# Editing a nanobody against a bacterial SCP domain

The starting design is a 118-residue nanobody that lays its CDR3 along a strand of the target, an SCP domain-containing protein from unclassified Acidobacteriota.

Target: MSMERRAFELINEQRHANGLRPFEWDEDLCRMARALSGQMASQNFFNHVTPDGRDMTARAHSNGIMHWRALGENIAYNQGFDDPAGFAVERWMNSAKHRDNILNGYFTRSGIGVARSSDGRVFFTQVFITR

Starting nanobody: QVQLVESGGGLVQAGGSLRLSCAASRSISLMDRMGWYRQAPGKQRELVADIDSDGNTNYADSVKGRFTIARDNAKNTAYLQMNSLKPEDTAVYYCNAIRDGYSSLVLWGQGTQVTVSS

A model of the two together, with the target as the first chain:
């Protein structure tokens, strides 16, 4: 199982445990998420805004994601864990603002993107949407 | 499940006043910036006013001196007081809320109609 699918399954387990419908897997959101994780890993930064100044809304537009009522994004990285996806989700659930996105009943679809840097850090991005 | 609840729109005569409210769900963390955009038929959506969690405000030139934005952080709610309304203020008013940082979130309301009759 890929780290992307494992993180997604763990997140939907958290939603189930909190009485929420699971997110639907969205390939467009995964593409957006992979793009950011890849940039963070290759360009050595950790931010929702890329070095060329693109924020989350601009990055959504660049990935063809145009019509939405709500858009959210969580980022994380870790290094040296046997289960990087499990650790990322645990850390998100222990952060109030990250948990707010994961447990938001208004969001219906989500995507995960993972990238590993040359120094062994594993970057995770999760994007959430309500159309 | 609605994350932003807008209220206070309606029909009013020129020179009148309306007060819009936009409440973010109490189940979400404090939003860093809240405000309103408006869109008249055939026009682009434009910023009207916004306010950050510290109380710093921005206004469109067309509404300065007539509209006042305020917020109540404890309720995660913003208010737009619209005085001296003109027919040109007629539009759908959309609430917008933004949270920045490592967990990013952007929300849009469904909009509330404001109609100013002459």
């Amino acid at each position: 199982m890929s780290m992307e699918r494992r993180a997604f399954e763990l997140i939907n387990e958290q939603r189930h445990a909190n009485g929420l419908r699971p997110f639907e897997w969205d390939e467009d959101l995964c593409r957006m998420a992979r793009a950011l994780s890849g940039q963070m890993a290759s360009q050595n930064f950790f931010n929702h805004v890329t070095p060329d100044g693109r924020d989350m809304t601009a990055r959504a537009h660049s990935n063809g994601i145009m019509h939405w009522r709500a858009l959210g994004e969580n980022i994380a990285y870790n290094q040296g864990f046997d289960d990087p996806a499990g650790f990322a989700v645990e850390r998100w659930m222990n952060s109030a603002k990250h948990r707010d996105n994961i447990l938001n009943g208004y969001f219906t679809r989500s995507g995960i993107g993972v990238a590993r840097s040359s120094d062994g850090r594993v970057f995770f991005t999760q994007v959430f949407i309500t159309r | 499940q609605v994350q932003l609840v807008e209220s206070g729109g309606g029909l009013v005569q020129a020179g009148g006043s309306l007060r819009l409210s936009c409440a973010a769900s109490r189940s979400i963390s404090l939003m860093d910036r809240m405000g309103w955009y408006r869109q008249a038929p055939g026009k682009q959506r434009e910023l009207v006013a916004d306010i950050d969690s510290d109380g710093n405000t921005n206004y469109a030139d067309s509404v300065k001196g007539r509209f006042t934005i305020a917020r109540d952080n404890a309720k995660n709610t913003a208010y737009l007081q619209m005085n001296s309304l003109k027919p040109e203020d007629t539009a759908v008013y959309y609430c917008n809320a933004i949270r920045d940082g490592y967990s990013s979130l952007v929300l849009w309301g469904q909009g509330t109609q404001v109609t100013v009759s002459s």

Numbering runs sequentially along each chain, without an antibody scheme. The binder's Ser104, Val106 and framework Trp108 pair backbone to backbone with the target's Glu73, Leu71 and Arg69. Earlier in CDR3, Arg99 and Ser103 meet the target helix bearing Lys97, His98, Asp100 and Asn101. The binder's Gln3 and Ser29 add peripheral hydrogen bonds.

All structures, and all verdicts on whether binding rises, falls or holds, come from computation rather than measurement.

## V106Y

The binder's Val106 packs against the target's Met56 and Trp68 while pairing with Leu71. With tyrosine here, the design is far less likely to bind, by the model, than the start. No reliable pose emerges. Valine is compact and favors strands, and a phenol ring probably cannot fit without disturbing the pairing.

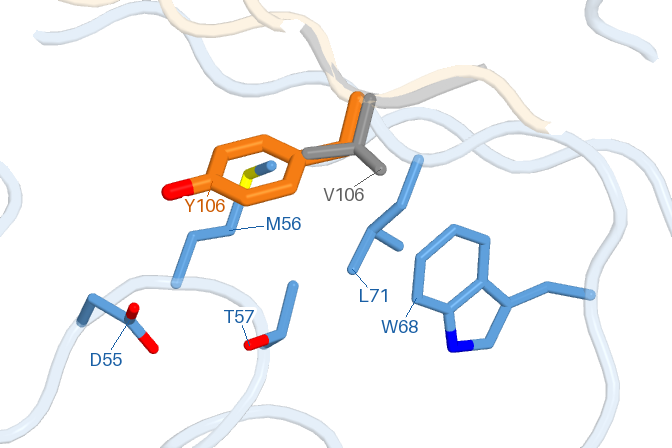
V106Y near the target's Met56, Trp68 and Leu71, with the old side chain gray, the new one orange and target residues blue. Each close-up shows one of several predicted models, with close polar atoms joined by dashes; only those that persist from model to model count as bonds in the text.

## Y102F/L105Y

In CDR3, Tyr102 rests on the target's Phe46 and hydrogen-bonds through its backbone to His48 and His98, while Leu105 lies against the target's Phe107. The double edit is predicted to be harmless, and the start remains the running best. Both positions keep their contacts, and Tyr105 adds a hydrogen bond to the target's Asn104. The binder's Gln3 and Ser29 lose their hydrogen bonds as Leu30 and Leu107 gain packing, so gains and losses may cancel.

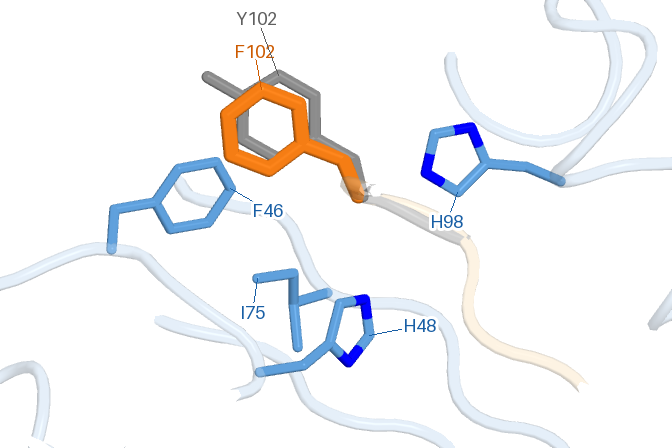
Y102F with the target's Phe46, His48 and His98.

## L105F

The binder's Leu105, against the target's Phe107, now changes alone. The predicted effect is neutral, and the edit is not kept. Phenylalanine covers the same partner, suggesting that this hydrophobic patch accepts aliphatic and aromatic side chains alike.

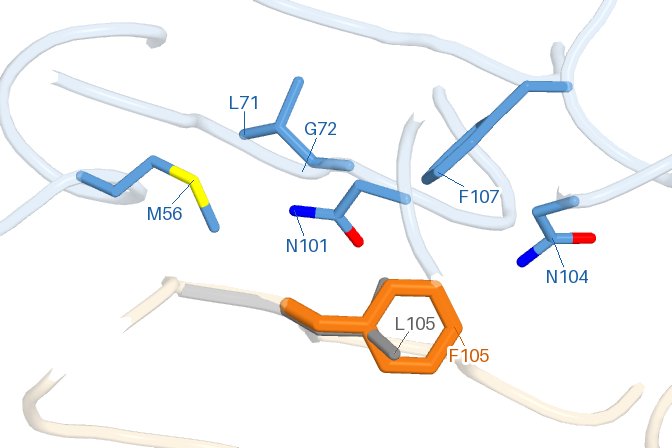
L105F beside the target's Leu71, Asn104 and Phe107.

## Y102L/L107Y

Leucine replaces the binder's Tyr102, which sits on the target's Phe46, and tyrosine replaces Leu107, which touches the target's Ala70. This design outperforms the start in silico and becomes the running best.

Leu102 preserves the old contacts. Tyr107 keeps Ala70, packs on the target's Tyr106 and hydrogen-bonds to the target's Asn104, although the binder's Gln3 and Ser29 lose their hydrogen bonds. The longer reach of a ring with a polar tip is a plausible explanation, but neither edit is tested alone.

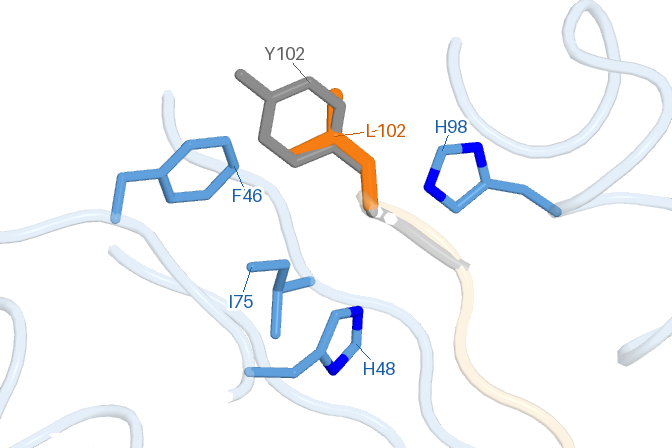
Y102L with the target's Phe46, His48 and His98.

## L102T

The binder's Leu102 touches the target's Phe46 with its side chain, and His48 and His98 with its backbone. Threonine is an equally good predicted binder, so leucine stays. The backbone bonds survive while the Phe46 contact disappears, which suggests that this packing contributes little.

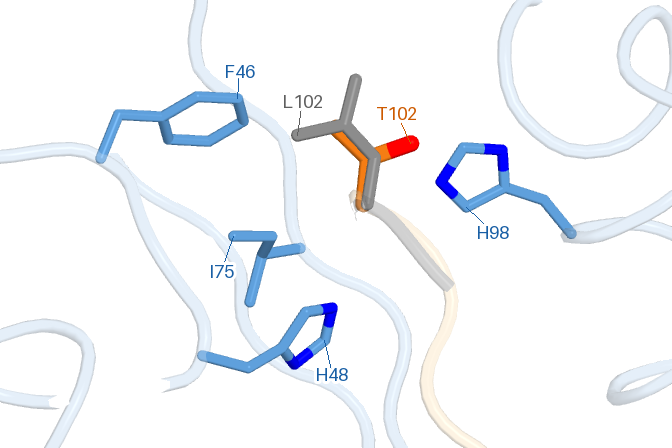
L102T near the target's Phe46, His48 and His98.

## R99K

The binder's Arg99 forms a salt bridge with the target's Asp100, hydrogen-bonds to Asn101 and the Lys97 backbone, and packs along Lys97. Lysine is predicted to be very harmful. Yet it makes the same contacts, and the binder's Asp32 even gains a salt bridge to Lys97, so the contacts do not explain the drop. Arginine's broad guanidinium may bridge these partners with better geometry than a single amino group.

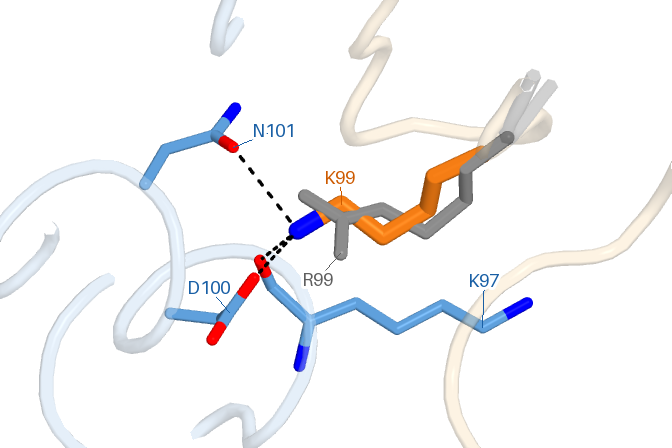
R99K facing the target's Lys97, Asp100 and Asn101.

## S103L

The binder's Ser103 tucks against the target's Lys97 and His98, hydrogen-bonding to Asn74, Asn101 and the Lys97 backbone. The leucine design is a much poorer predicted binder than the running best. Leu103 moves over to the target's His48, and the binder's Gly101 and Leu102 lose their backbone bonds to the target. A small polar niche apparently cannot take a bulky hydrophobe, so the loop rearranges.

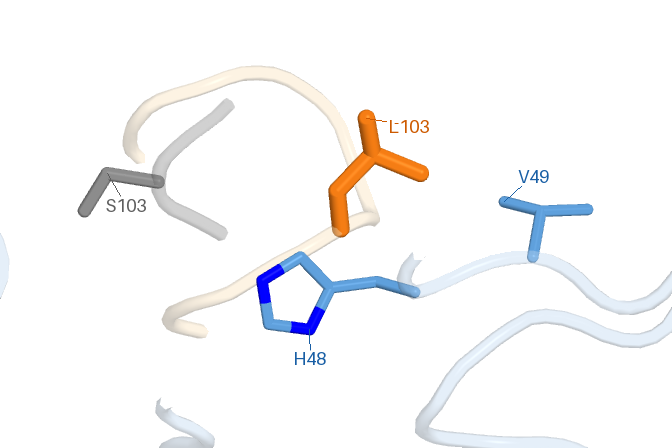
S103L near the target's His48 and Val49, with the old binder laid onto the new pose.

## S104N

The binder's Ser104 packs on the target's His48 and Met56, and its backbone bonds to Glu73 and Asn101. For asparagine the predicted effect is positive, and S104N joins Y102L/L107Y in the running best. The partners are unchanged, leaving the gain unexplained by contacts, though a somewhat larger polar side chain might fill the space better.

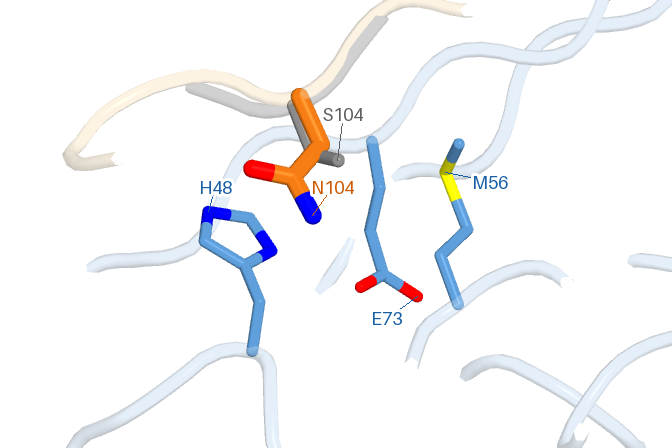
S104N among the target's His48, Met56 and Glu73.

## S103Q

Glutamine offers a longer polar replacement for the binder's Ser103, in its niche by the target's Asn74, Lys97 and Asn101. It underperforms the running best in silico. Gln103 bonds to the target's Asp55 and Thr57 instead, while the binder's Leu102 loses its backbone bonds and its Asn104 leaves Met56. Polarity alone seems insufficient, and the niche probably selects for size.

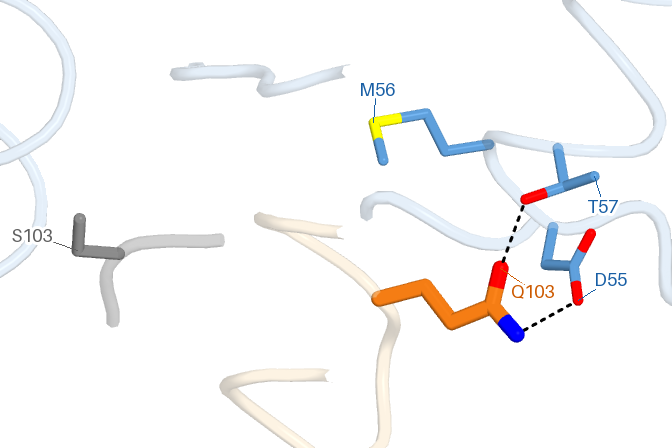
S103Q by the target's Asp55, Met56 and Thr57, with the old binder laid onto the new pose.

## L102G

In the running best, Leu102 holds the target's His48 and His98 through its backbone and no longer packs on Phe46. Removing its side chain is predicted to be harmless, though the edit is not carried forward.

Gly102 only grazes the target's Met56. The binder's Ser103 gives up Asn74 and Lys97 but gains a backbone bond to His48, and the binder's Asp100 forms a salt bridge with the target's Lys97. The loop seems able to compensate, so losing individual bonds here need not be costly.

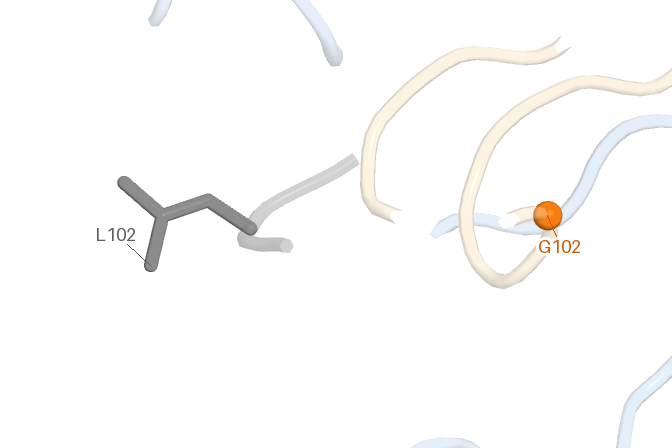
L102G, with the old binder laid onto the new pose and no target residue close enough to draw.

## L105R

Arginine replaces the binder's Leu105 against the target's Phe107. The predicted effect is strongly negative, and the complex cannot be modelled with confidence. Since leucine, phenylalanine and tyrosine are all tolerated, the likely problem is burying a charge on a hydrophobic surface.

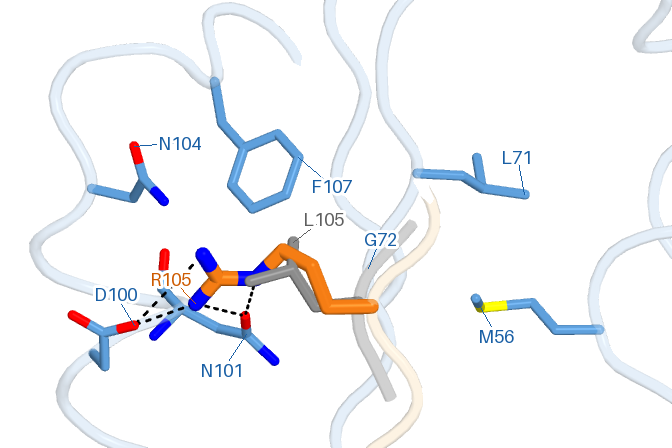
L105R amid the target's Met56, Leu71, Asn101 and Phe107.

## R99E

This edit reverses the charge of the binder's Arg99, the salt-bridge partner of the target's Asp100. The design is far less likely to bind, by the model, and has no dependable pose. Glutamate would probably repel Asp100, and it cannot donate the hydrogen bonds that arginine supplies.

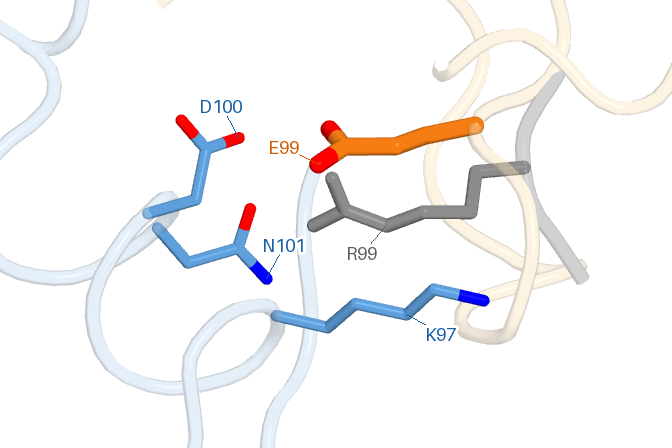
R99E near the target's Lys97, Asp100 and Asn101, with the variant laid onto the earlier design's pose.

## R99K with S104N in place

Lysine again replaces the binder's Arg99 against the target's Lys97, Asp100 and Asn101, now in the updated running best. It underperforms by a wide margin in silico. Lys99 retains only the salt bridge, and the binder's Leu102 and Ser103 lose contacts too. Taken together, the edits at this position suggest that arginine's shape and hydrogen bonding matter as well as its charge.

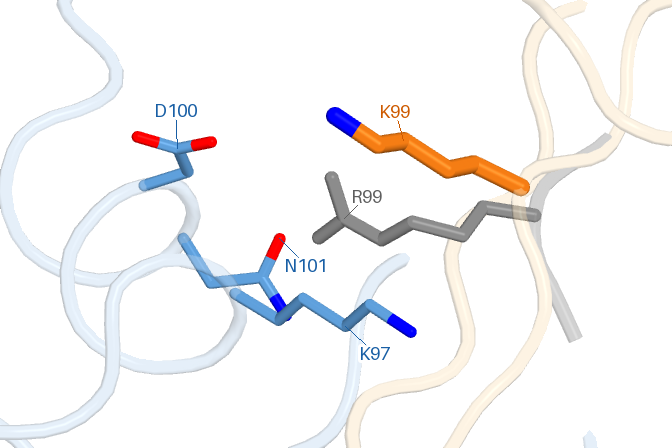
R99K alongside the target's Lys97, Asp100 and Asn101.

## M31F

The binder's Met31, in CDR1, has no consistent contact with the target. The phenylalanine design is a better predicted binder and takes over as the running best. Phe31 makes no lasting contact either, so the interface offers no explanation. An indirect effect on the nanobody's own loop packing is possible.

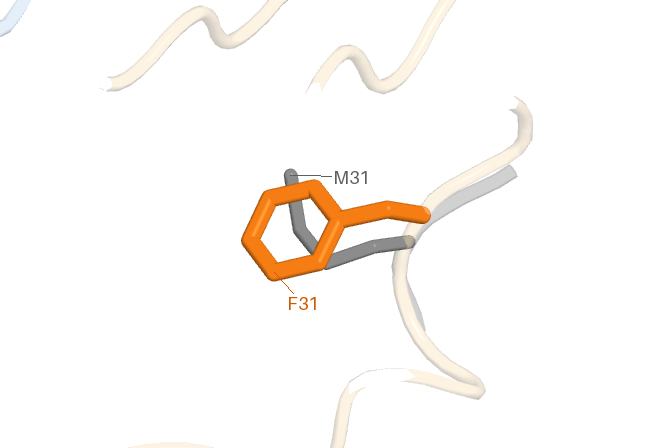
M31F, with no target residue close enough to draw.

## L102F/S103R

Both edits enlarge CDR3 residues: Leu102, whose backbone holds the target's His48 and His98, and Ser103, in the niche by Asn74 and Asn101. The pair is predicted to be very harmful. Phe102 loses steady contact, Arg103 merely brushes the target's His48 and Met56, and the binder's Asn104 leaves Met56. Earlier designs tolerate Phe102 and penalize larger residues at 103, making arginine the likelier cause, although this design cannot separate the two.

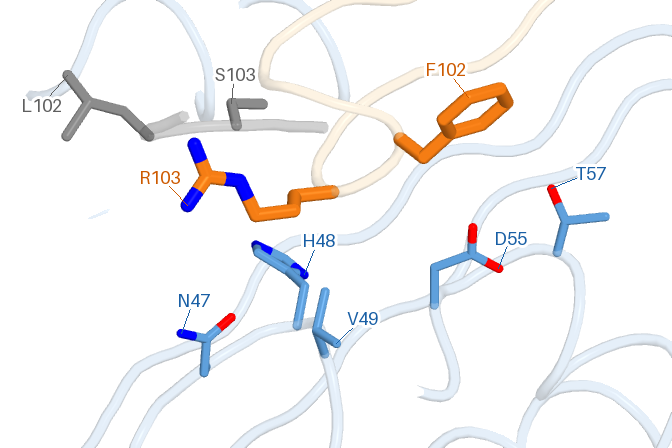
L102F/S103R near the target's His48, Asp55 and Thr57, with the old binder laid onto the new pose.

## Y107W

The binder's Tyr107 packs on the target's Ala70 and Tyr106 and hydrogen-bonds to the target's Asn104. Tryptophan gives a poorer predicted binder. It keeps the packing but loses the hydrogen bond, and new contacts from the binder's Arg26 and Leu30 do not make up the difference. The tyrosine hydroxyl therefore appears useful.

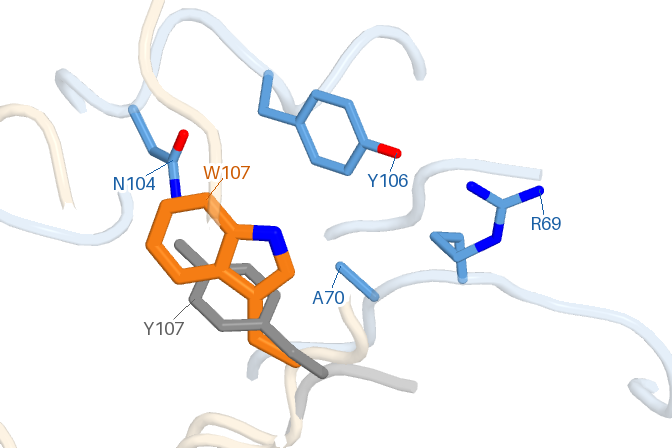
Y107W beside the target's Ala70, Asn104 and Tyr106.

## Y107G

Glycine strips the binder's Tyr107 of the side chain that reaches the target's Ala70, Asn104 and Tyr106. The predicted effect is strongly negative. Gly107 hardly touches the target's Arg69 and Ala70, though the binder's Arg26 picks up a bond to Asn104. The larger drop than with tryptophan suggests that ring packing matters too, and glycine may also loosen the strand.

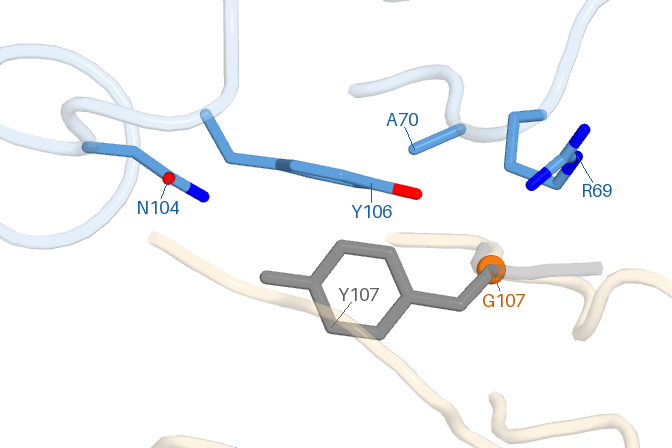
Y107G by the target's Arg69, Ala70, Asn104 and Tyr106.

## The final design

The best design overall carries M31F/Y102L/S104N/L107Y. It is a far better predicted binder than the start, with a confidently modelled interface.

Final nanobody: QVQLVESGGGLVQAGGSLRLSCAASRSISLFDRMGWYRQAPGKQRELVADIDSDGNTNYADSVKGRFTIARDNAKNTAYLQMNSLKPEDTAVYYCNAIRDGLSNLVYWGQGTQVTVSS

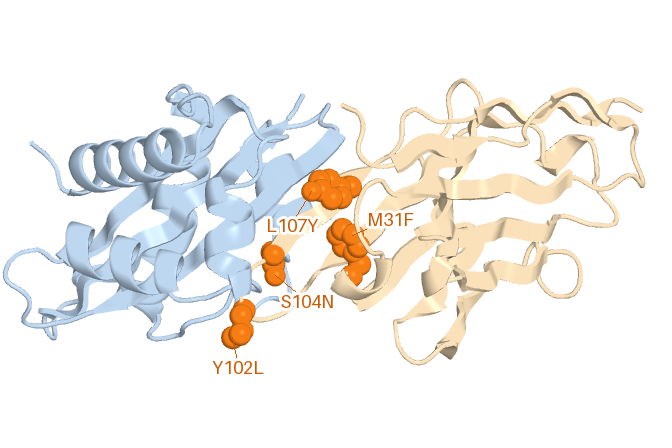
The final complex, with the target pale blue, the binder pale orange and side chains that differ from the start as orange spheres.

## What this target wants

The predictions favor a CDR3 that pairs along the target's Arg69 to Glu73 strand and grips the nearby helix. For that grip, the binder does best with Arg99 against the target's Asp100 and Asn101, and small, polar Ser103 by Asn74.

Along the strand, they favor asparagine over serine at binder position 104, a hydrophobic or aromatic residue at 105 and compact valine at 106. At 107, tyrosine supplies both packing and a hydrogen bond to the target's Asn104. Binder position 102 is permissive, and Phe31 is predicted to help without steady target contact.

The changes to avoid, by the model, are lysine or glutamate at binder position 99, larger side chains at 103, a positive charge at 105, a bulky ring at 106, and glycine or tryptophan at 107.